Biochemist: The target is COG1872, from a hydrothermal vent metagenome: MQREKSSHSDSPTKNYLSPAPDKAGIYLKVILQPGASKEMIVGPYQGSLKVKVNSRPVEGAANKNLVALISKSMHVAKSSIVIKQGKTSRSKVLLIKGITMNEADKYIDAVIAKSNR

The starting binder is a nanobody, numbered sequentially like the target: QVQLQESGGGTVQPGGSLKLSCSAAPEPGWNILDMGWFRQAPGQEREFVAGIYWDDGETYYADSVKGRFTISRDNAMNAVYLQMNSVKAEDTAVYYCAAVLWSRRGDTITIRQYWGQGTQVTVSS

This is the structural model for those sequences.
Amino acid sequence: MQREKSSHSDSPTKNYLSPAPDKAGIYLKVILQPGASKEMIVGPYQGSLKVKVNSRPVEGAANKNLVALISKSMHVAKSSIVIKQGKTSRSKVLLIKGITMNEADKYIDAVIAKSNR
Amino acid sequence: QVQLQESGGGTVQPGGSLKLSCSAAPEPGWNILDMGWFRQAPGQEREFVAGIYWDDGETYYADSVKGRFTISRDNAMNAVYLQMNSVKAEDTAVYYCAAVLWSRRGDTITIRQYWGQGTQVTVSS
């Protein structure tokens, strides 16, 4: 049980995913970049997943657009996504039900890979 | 950094009832996302039993305990309870309280999971 660390130069930023205690769900840390002309998942940023939205992060429209984007990207129903913390903050914690850590990791990696690069 | 203390374990007859309790004392700046219960029987992997999300109190259960166990909480005491009814031999296990906590510093959020030391439940015929 002795793995202190190690990691290497692949993306160490997967710390934006944490398992919920229930195996059927995960927590996703998100940081919003408001005022964007296009809504998209950008990639890791300081331990969170950076997401561009067209609205200010404290507005209900930004939360709705974030949920829709995550639903599409991770192939889960919008009703499976709940903003648990940060409803009026640009830093948010989402609970996503019905998806495993491995599935979420794979889908996010795929979306980032196809983004602008 | 947080201590979780379970209590309420013991021996119970099949079909009987037992109530487990657990409380947390988060350090300043840390807040509960959810709390719940896991269990582990000898030679088995630890398995989820029941949980409760701290913001809205929504509960969720493993299929094996639905309808028999009820999780509840006391927000003021940072405590969670597991009422075990209609217990079966396969419910015999060490029960662990679990908590997921979060903290924010600027734009950075940290999430950590914590475990109690466990309390034995034995269903004996």

Structural biologist: All structures and binding effects here are computed with a model rather than measured.

Biochemist: In the binder's CDR3, T108 only grazes target Q46. Which direction does binding move with T108→I?

Structural biologist: Nowhere; predicted binding stays about flat. Isoleucine grazes Q46 too, so the greasier side chain seems to find little extra surface to cover. The starting design remains the reference.

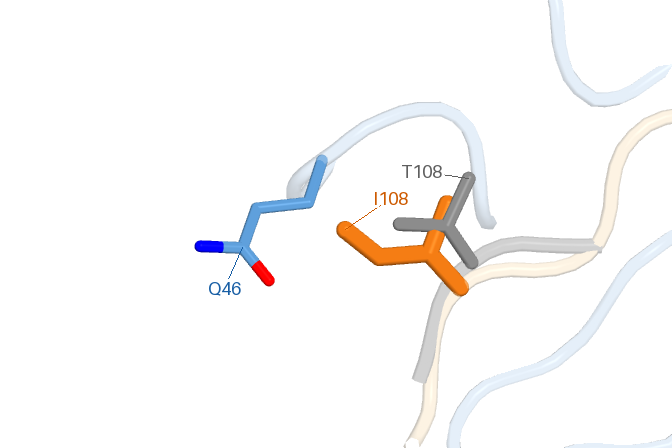
T108→I beside target Q46, with the old side chain gray, the new one orange and target residues blue. In every panel, a dashed line is a polar contact in that particular model; a bond that most other predictions lack is treated as absent in the text.

Biochemist: Binder I111, also in CDR3, rests against target S18, K29 and V93. Is I111→Y bad news for binding?

Structural biologist: Yes, very bad news in the prediction, and we keep isoleucine. The model cannot place this variant on the target with confidence. Those strand residues probably leave room for a compact aliphatic group but not a long, rigid ring.

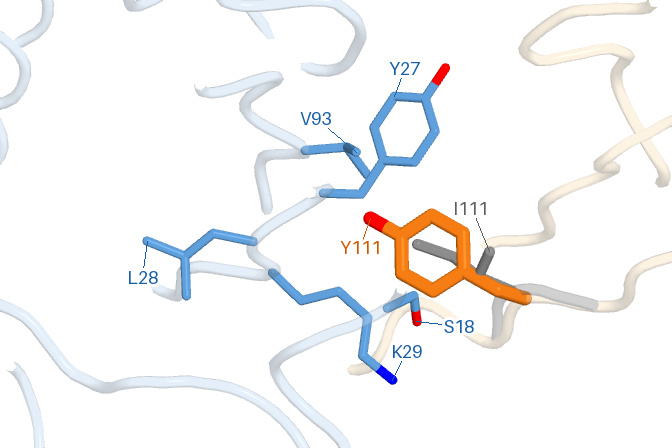
I111→Y overlaid on the reference complex, with target S18, Y27, L28, K29 and V93.

Biochemist: In CDR2, binder D56 forms a salt bridge with target K84. Briefly, D56→L and binding?

Structural biologist: It sharply impairs predicted binding, so aspartate stays. No reliable arrangement of the complex emerges. Leucine has a similar shape but no charge, which suggests that pairing with the lysine is what matters here.

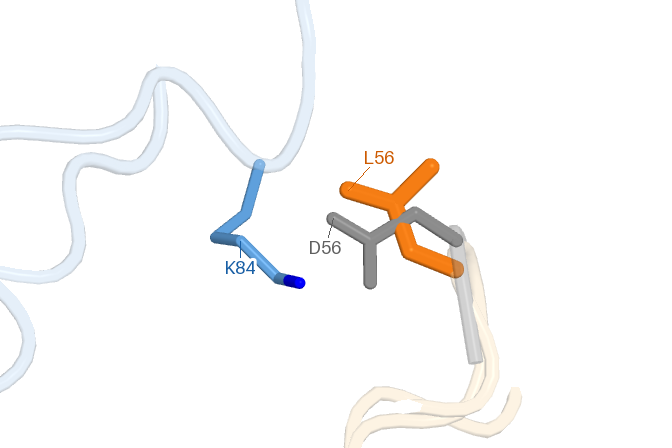
D56→L with target K84.

Biochemist: Binder I109 in CDR3 lies against target K29, S91, K92 and V93, and its backbone hydrogen-bonds to K29. Does I109→Y give the target a stronger partner than the reference?

Structural biologist: No, a far weaker one by prediction, and it is dropped. The docking becomes uncertain. Tyrosine could in principle make the same backbone bond, but its bulk may push the loop off the strands, costing both that bond and the packing.

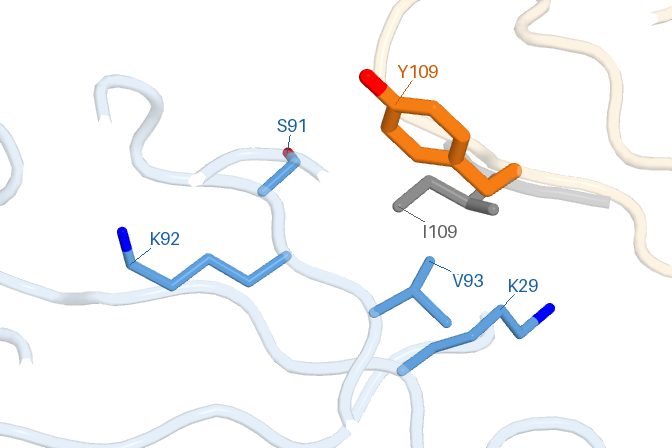
I109→Y superimposed on the reference complex, with target K29, S91, K92 and V93.

Biochemist: Between those isoleucines, binder T110 just brushes target K29. Does binding suffer with T110→Y?

Structural biologist: Yes, predicted binding suffers, though less than with either neighboring tyrosine, and we keep threonine. The model is unsure where this variant sits. So light a contact hardly explains the loss; perhaps the β-branched threonine helps hold this stretch extended.

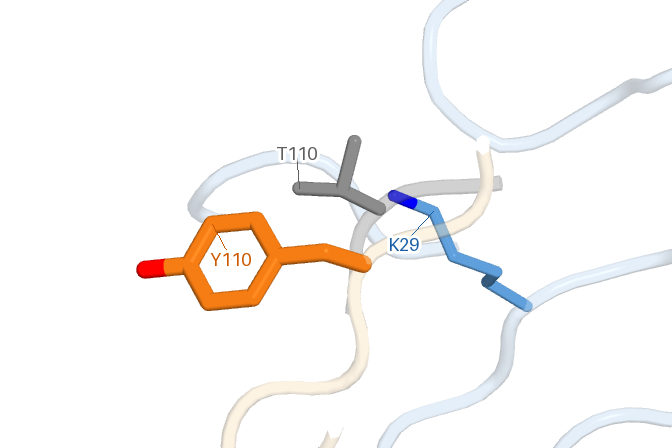
T110→Y near target K29.

Biochemist: Binder D107 in CDR3 touches target I31 and forms a salt bridge with R90. Is the D107→F variant better, worse or the same as the reference?

Structural biologist: Much worse, as computed, with no trustworthy binding geometry, so it is set aside. Phenylalanine might suit I31, but it removes the charge facing R90 and adds bulk. This design alone cannot separate those effects.

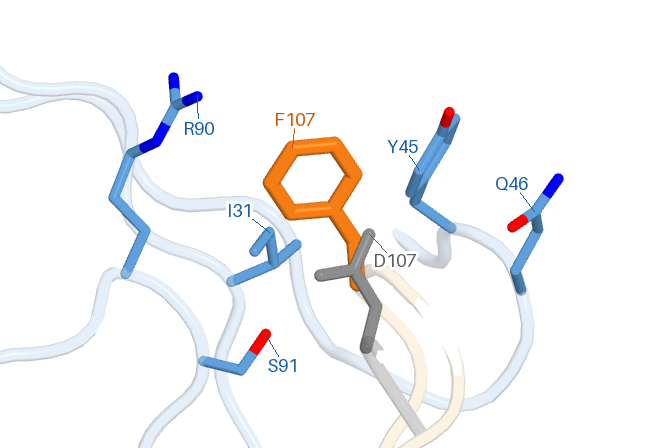
D107→F among target I31, Y45, Q46, R90 and S91.

Biochemist: Take the same aspartate, with its I31 contact and R90 salt bridge. Which way does binding move with D107→S?

Structural biologist: Steeply downward in the model, again without a dependable placement, so D107 stays. Serine is small and polar, so crowding cannot account for both results. The likeliest common cause is losing the carboxylate that pairs with R90.

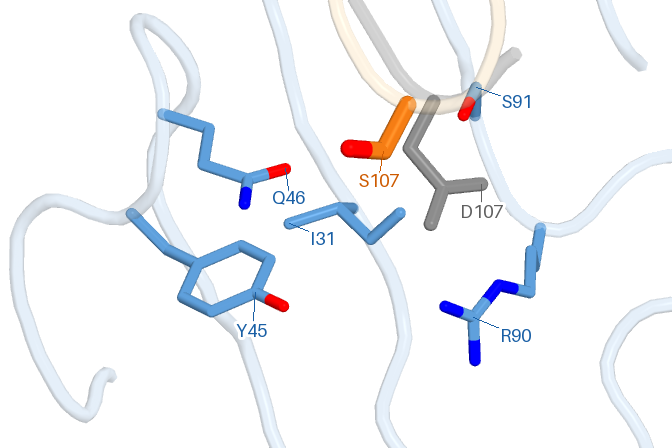
D107→S laid over the reference complex, with target I31, Y45, Q46, R90 and S91.

Biochemist: Further along CDR3, binder Q113 makes only glancing contact with target P21. Is Q113→W bad news for binding?

Structural biologist: No, it's very good news: predicted binding rises greatly, and this becomes the reference. Tryptophan lies across target P19, A20 and P21 and hydrogen-bonds to the P19 backbone. Proline rings stack well against aromatic faces, and the indole NH can donate to a carbonyl, so the gain plausibly combines packing with a polar anchor.

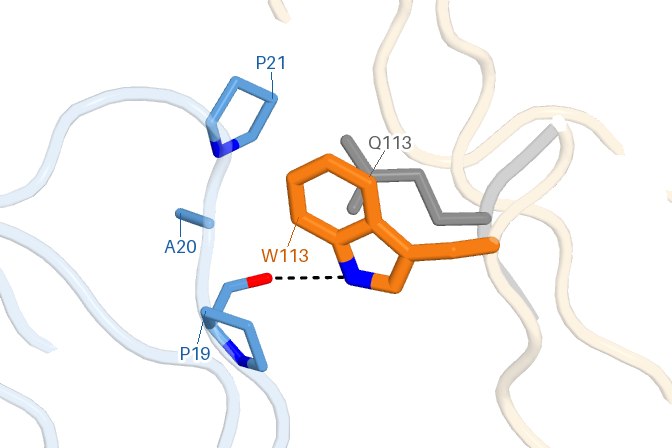
Q113→W with target P19, A20 and P21.

Biochemist: In that new reference, binder Y53 in CDR2 leans on target L95. What does Y53→F do to binding?

Structural biologist: It has essentially no predicted effect, so tyrosine is retained. Phenylalanine contacts L95 and also K84. The ring apparently does the work, with little contribution from the hydroxyl.

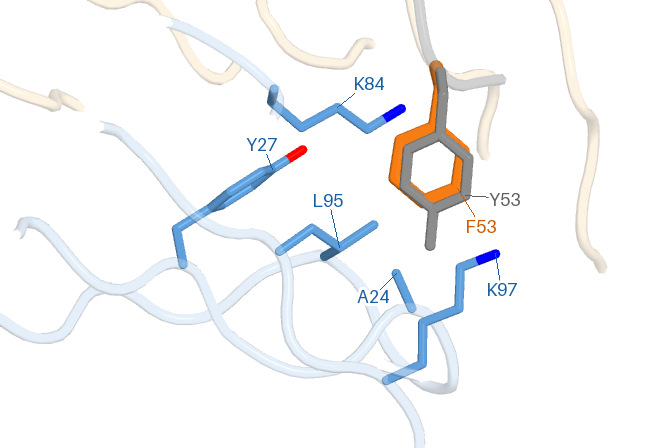
Y53→F with target A24, Y27, K84, L95 and K97.

Biochemist: With W113 present, binder T108 has no consistent contact with the target. Does T108→I make a stronger partner in this background?

Structural biologist: Yes, a stronger one in the prediction, and the reference now carries T108→I/Q113→W. Isoleucine only skims target Q46, while the backbone of binder D107 loses a hydrogen bond to target S91. These contacts don't explain the gain. Since the same change was neutral earlier, its value may depend on the rest of the loop.

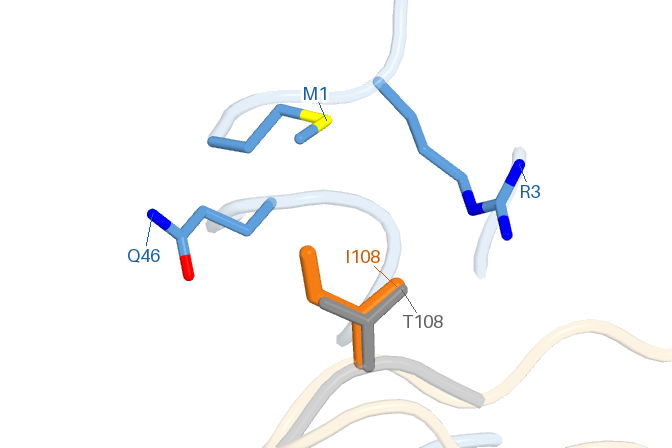
T108→I in the W113 background, with target M1, R3 and Q46.

Biochemist: Binder W113 covers target P19, A20 and P21 and bonds to the P19 backbone. Does W113→I hurt binding?

Structural biologist: Yes, predicted binding falls a long way, so tryptophan stays. Isoleucine reaches only P19 and makes no hydrogen bond. Elsewhere, binder Y60 loses contact with target P21, although binder V100 gains contact with target Y27 and D107 recovers its backbone bond to S91. Hydrophobicity alone seems insufficient; the indole's breadth and its NH are probably what suit this patch.

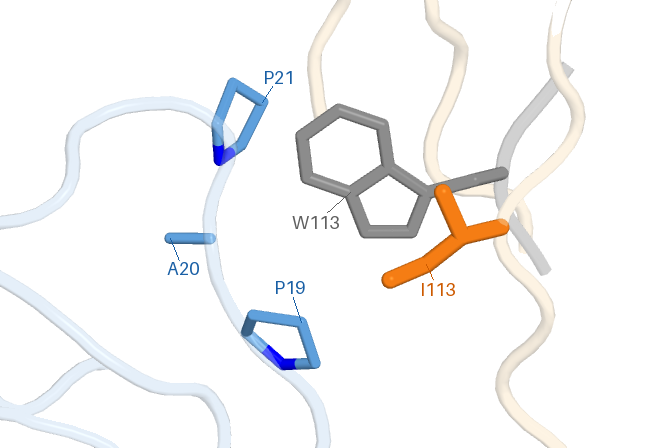
W113→I with target P19, A20 and P21.

Biochemist: Binder R104 in CDR3 hydrogen-bonds to target S89 and S91, including the S91 backbone. Is R104→H better, worse or the same?

Structural biologist: Worse, by prediction, and arginine is kept. Histidine holds no lasting contact with the target, and a new hydrogen bond from binder D107 to S91 doesn't make up the difference. It presumably lacks the reach and the spread of donors that let arginine engage both serines.

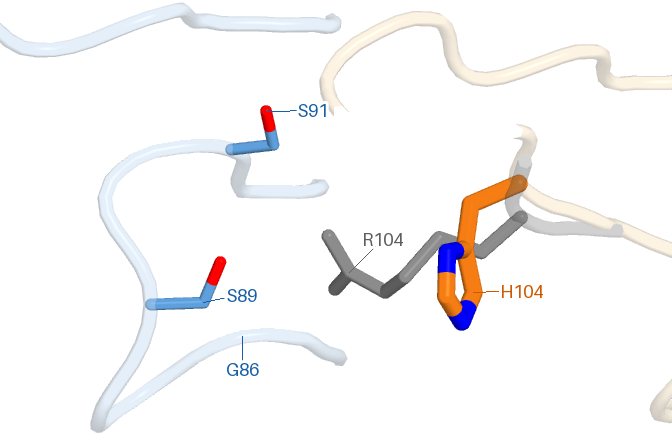
R104→H with target G86, S89 and S91.

Biochemist: In the current reference, the ring of binder Y53 sits against target K84 and L95. Where does binding go with Y53→K?

Structural biologist: Far downward, as modelled, so we leave Y53 alone. The model cannot settle on a convincing complex. Lysine gives up the ring that phenylalanine preserved and would bring a positive charge near target K84 and K97. Either could contribute.

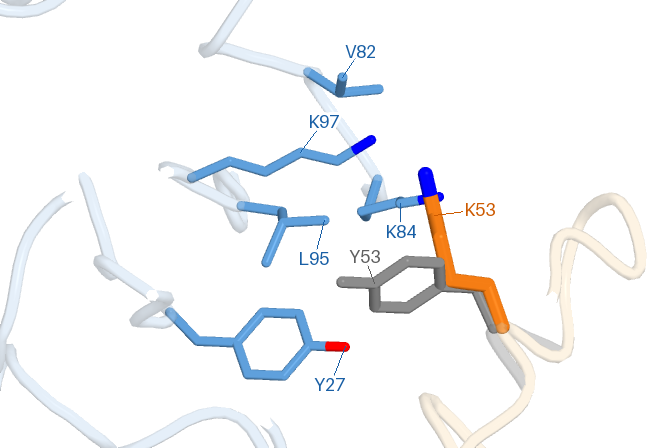
Y53→K mapped onto the reference complex, with target Y27, V82, K84, L95 and K97.

Biochemist: In CDR1, binder L33 nestles against target Y27. Is L33→I bad news for binding?

Structural biologist: Yes, the predicted loss is large, and leucine stays. Isoleucine still touches Y27, but binder R104 loses its hydrogen bonds to target S91. Meanwhile, binder W102 gains one to target Q85, and the D107 backbone gains one to S91. Branching closer to the backbone may nudge CDR3 out of position, so even an isomer can have effects beyond its own contact.

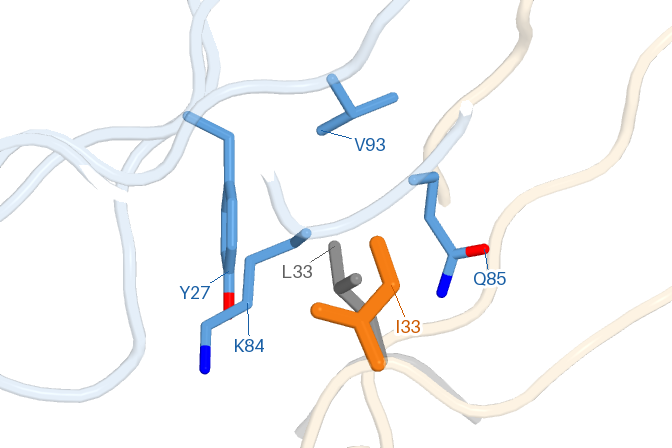
L33→I with target Y27, K84, Q85 and V93.

Biochemist: Binder R105 in CDR3 has no persistent contact with the target. In short, R105→Q and binding?

Structural biologist: No appreciable effect is predicted, and the reference is unchanged. Glutamine doesn't engage the target either. Unlike its neighbor R104, this arginine appears to contribute little to the interface.

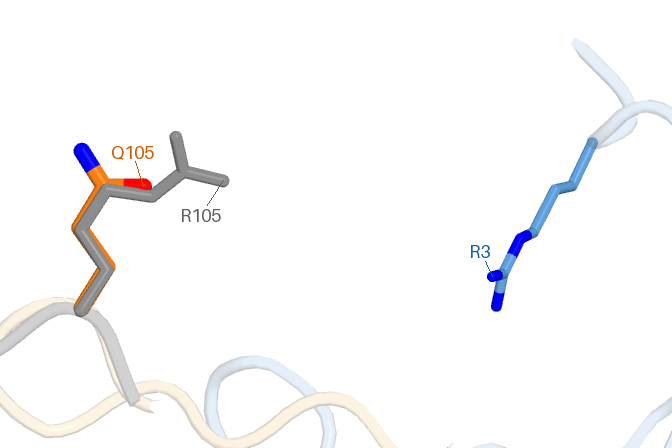
R105→Q with target R3.

Biochemist: Which design is best overall?

Structural biologist: The one carrying T108→I/Q113→W. It is predicted to bind far better than the starting nanobody, and its interface is modelled with confidence. Its sequence is: QVQLQESGGGTVQPGGSLKLSCSAAPEPGWNILDMGWFRQAPGQEREFVAGIYWDDGETYYADSVKGRFTISRDNAMNAVYLQMNSVKAEDTAVYYCAAVLWSRRGDIITIRWYWGQGTQVTVSS

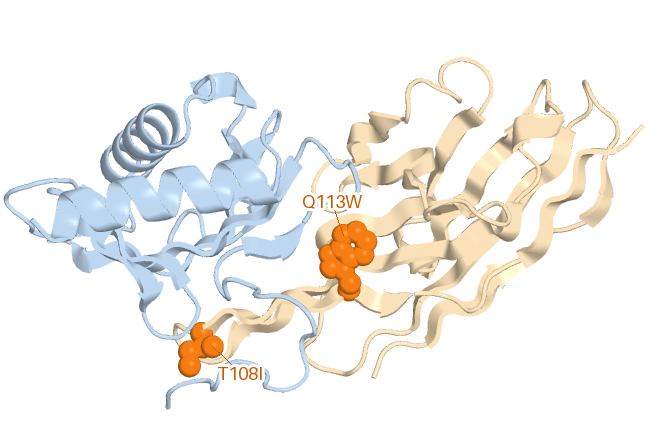
The whole final complex, with the target pale blue, the binder pale orange and the changed side chains, I108 and W113, as orange spheres.

Biochemist: So what does this target want from a binder?

Structural biologist: The predictions favor close-fitting side chains on its strands: isoleucines at binder 109 and 111 against target K29 and V93, leucine at 33 against Y27, and an aromatic ring at 53 beside K84 and L95. For the target's P19 to P21 stretch, they favor tryptophan at 113, offering a broad face and a hydrogen-bond donor. Binder D34, F38, F48, Y60 and V100 also surround P21, though their individual importance is untested.

The target's basic residues call for acids, with binder D56 facing K84 and D107 facing R90. Binder D55 and E58 add untested salt bridges to K84 and K97. Arginine at 104 suits the target's serines, S89 and S91. Isoleucine at 108 is favored alongside W113, for unclear reasons, while 105 tolerates glutamine.

The predictions argue against neutralizing D56 or D107, putting tyrosine at 109, 110 or 111, placing lysine at 53, shortening R104 or W113, and treating leucine and isoleucine as interchangeable at 33.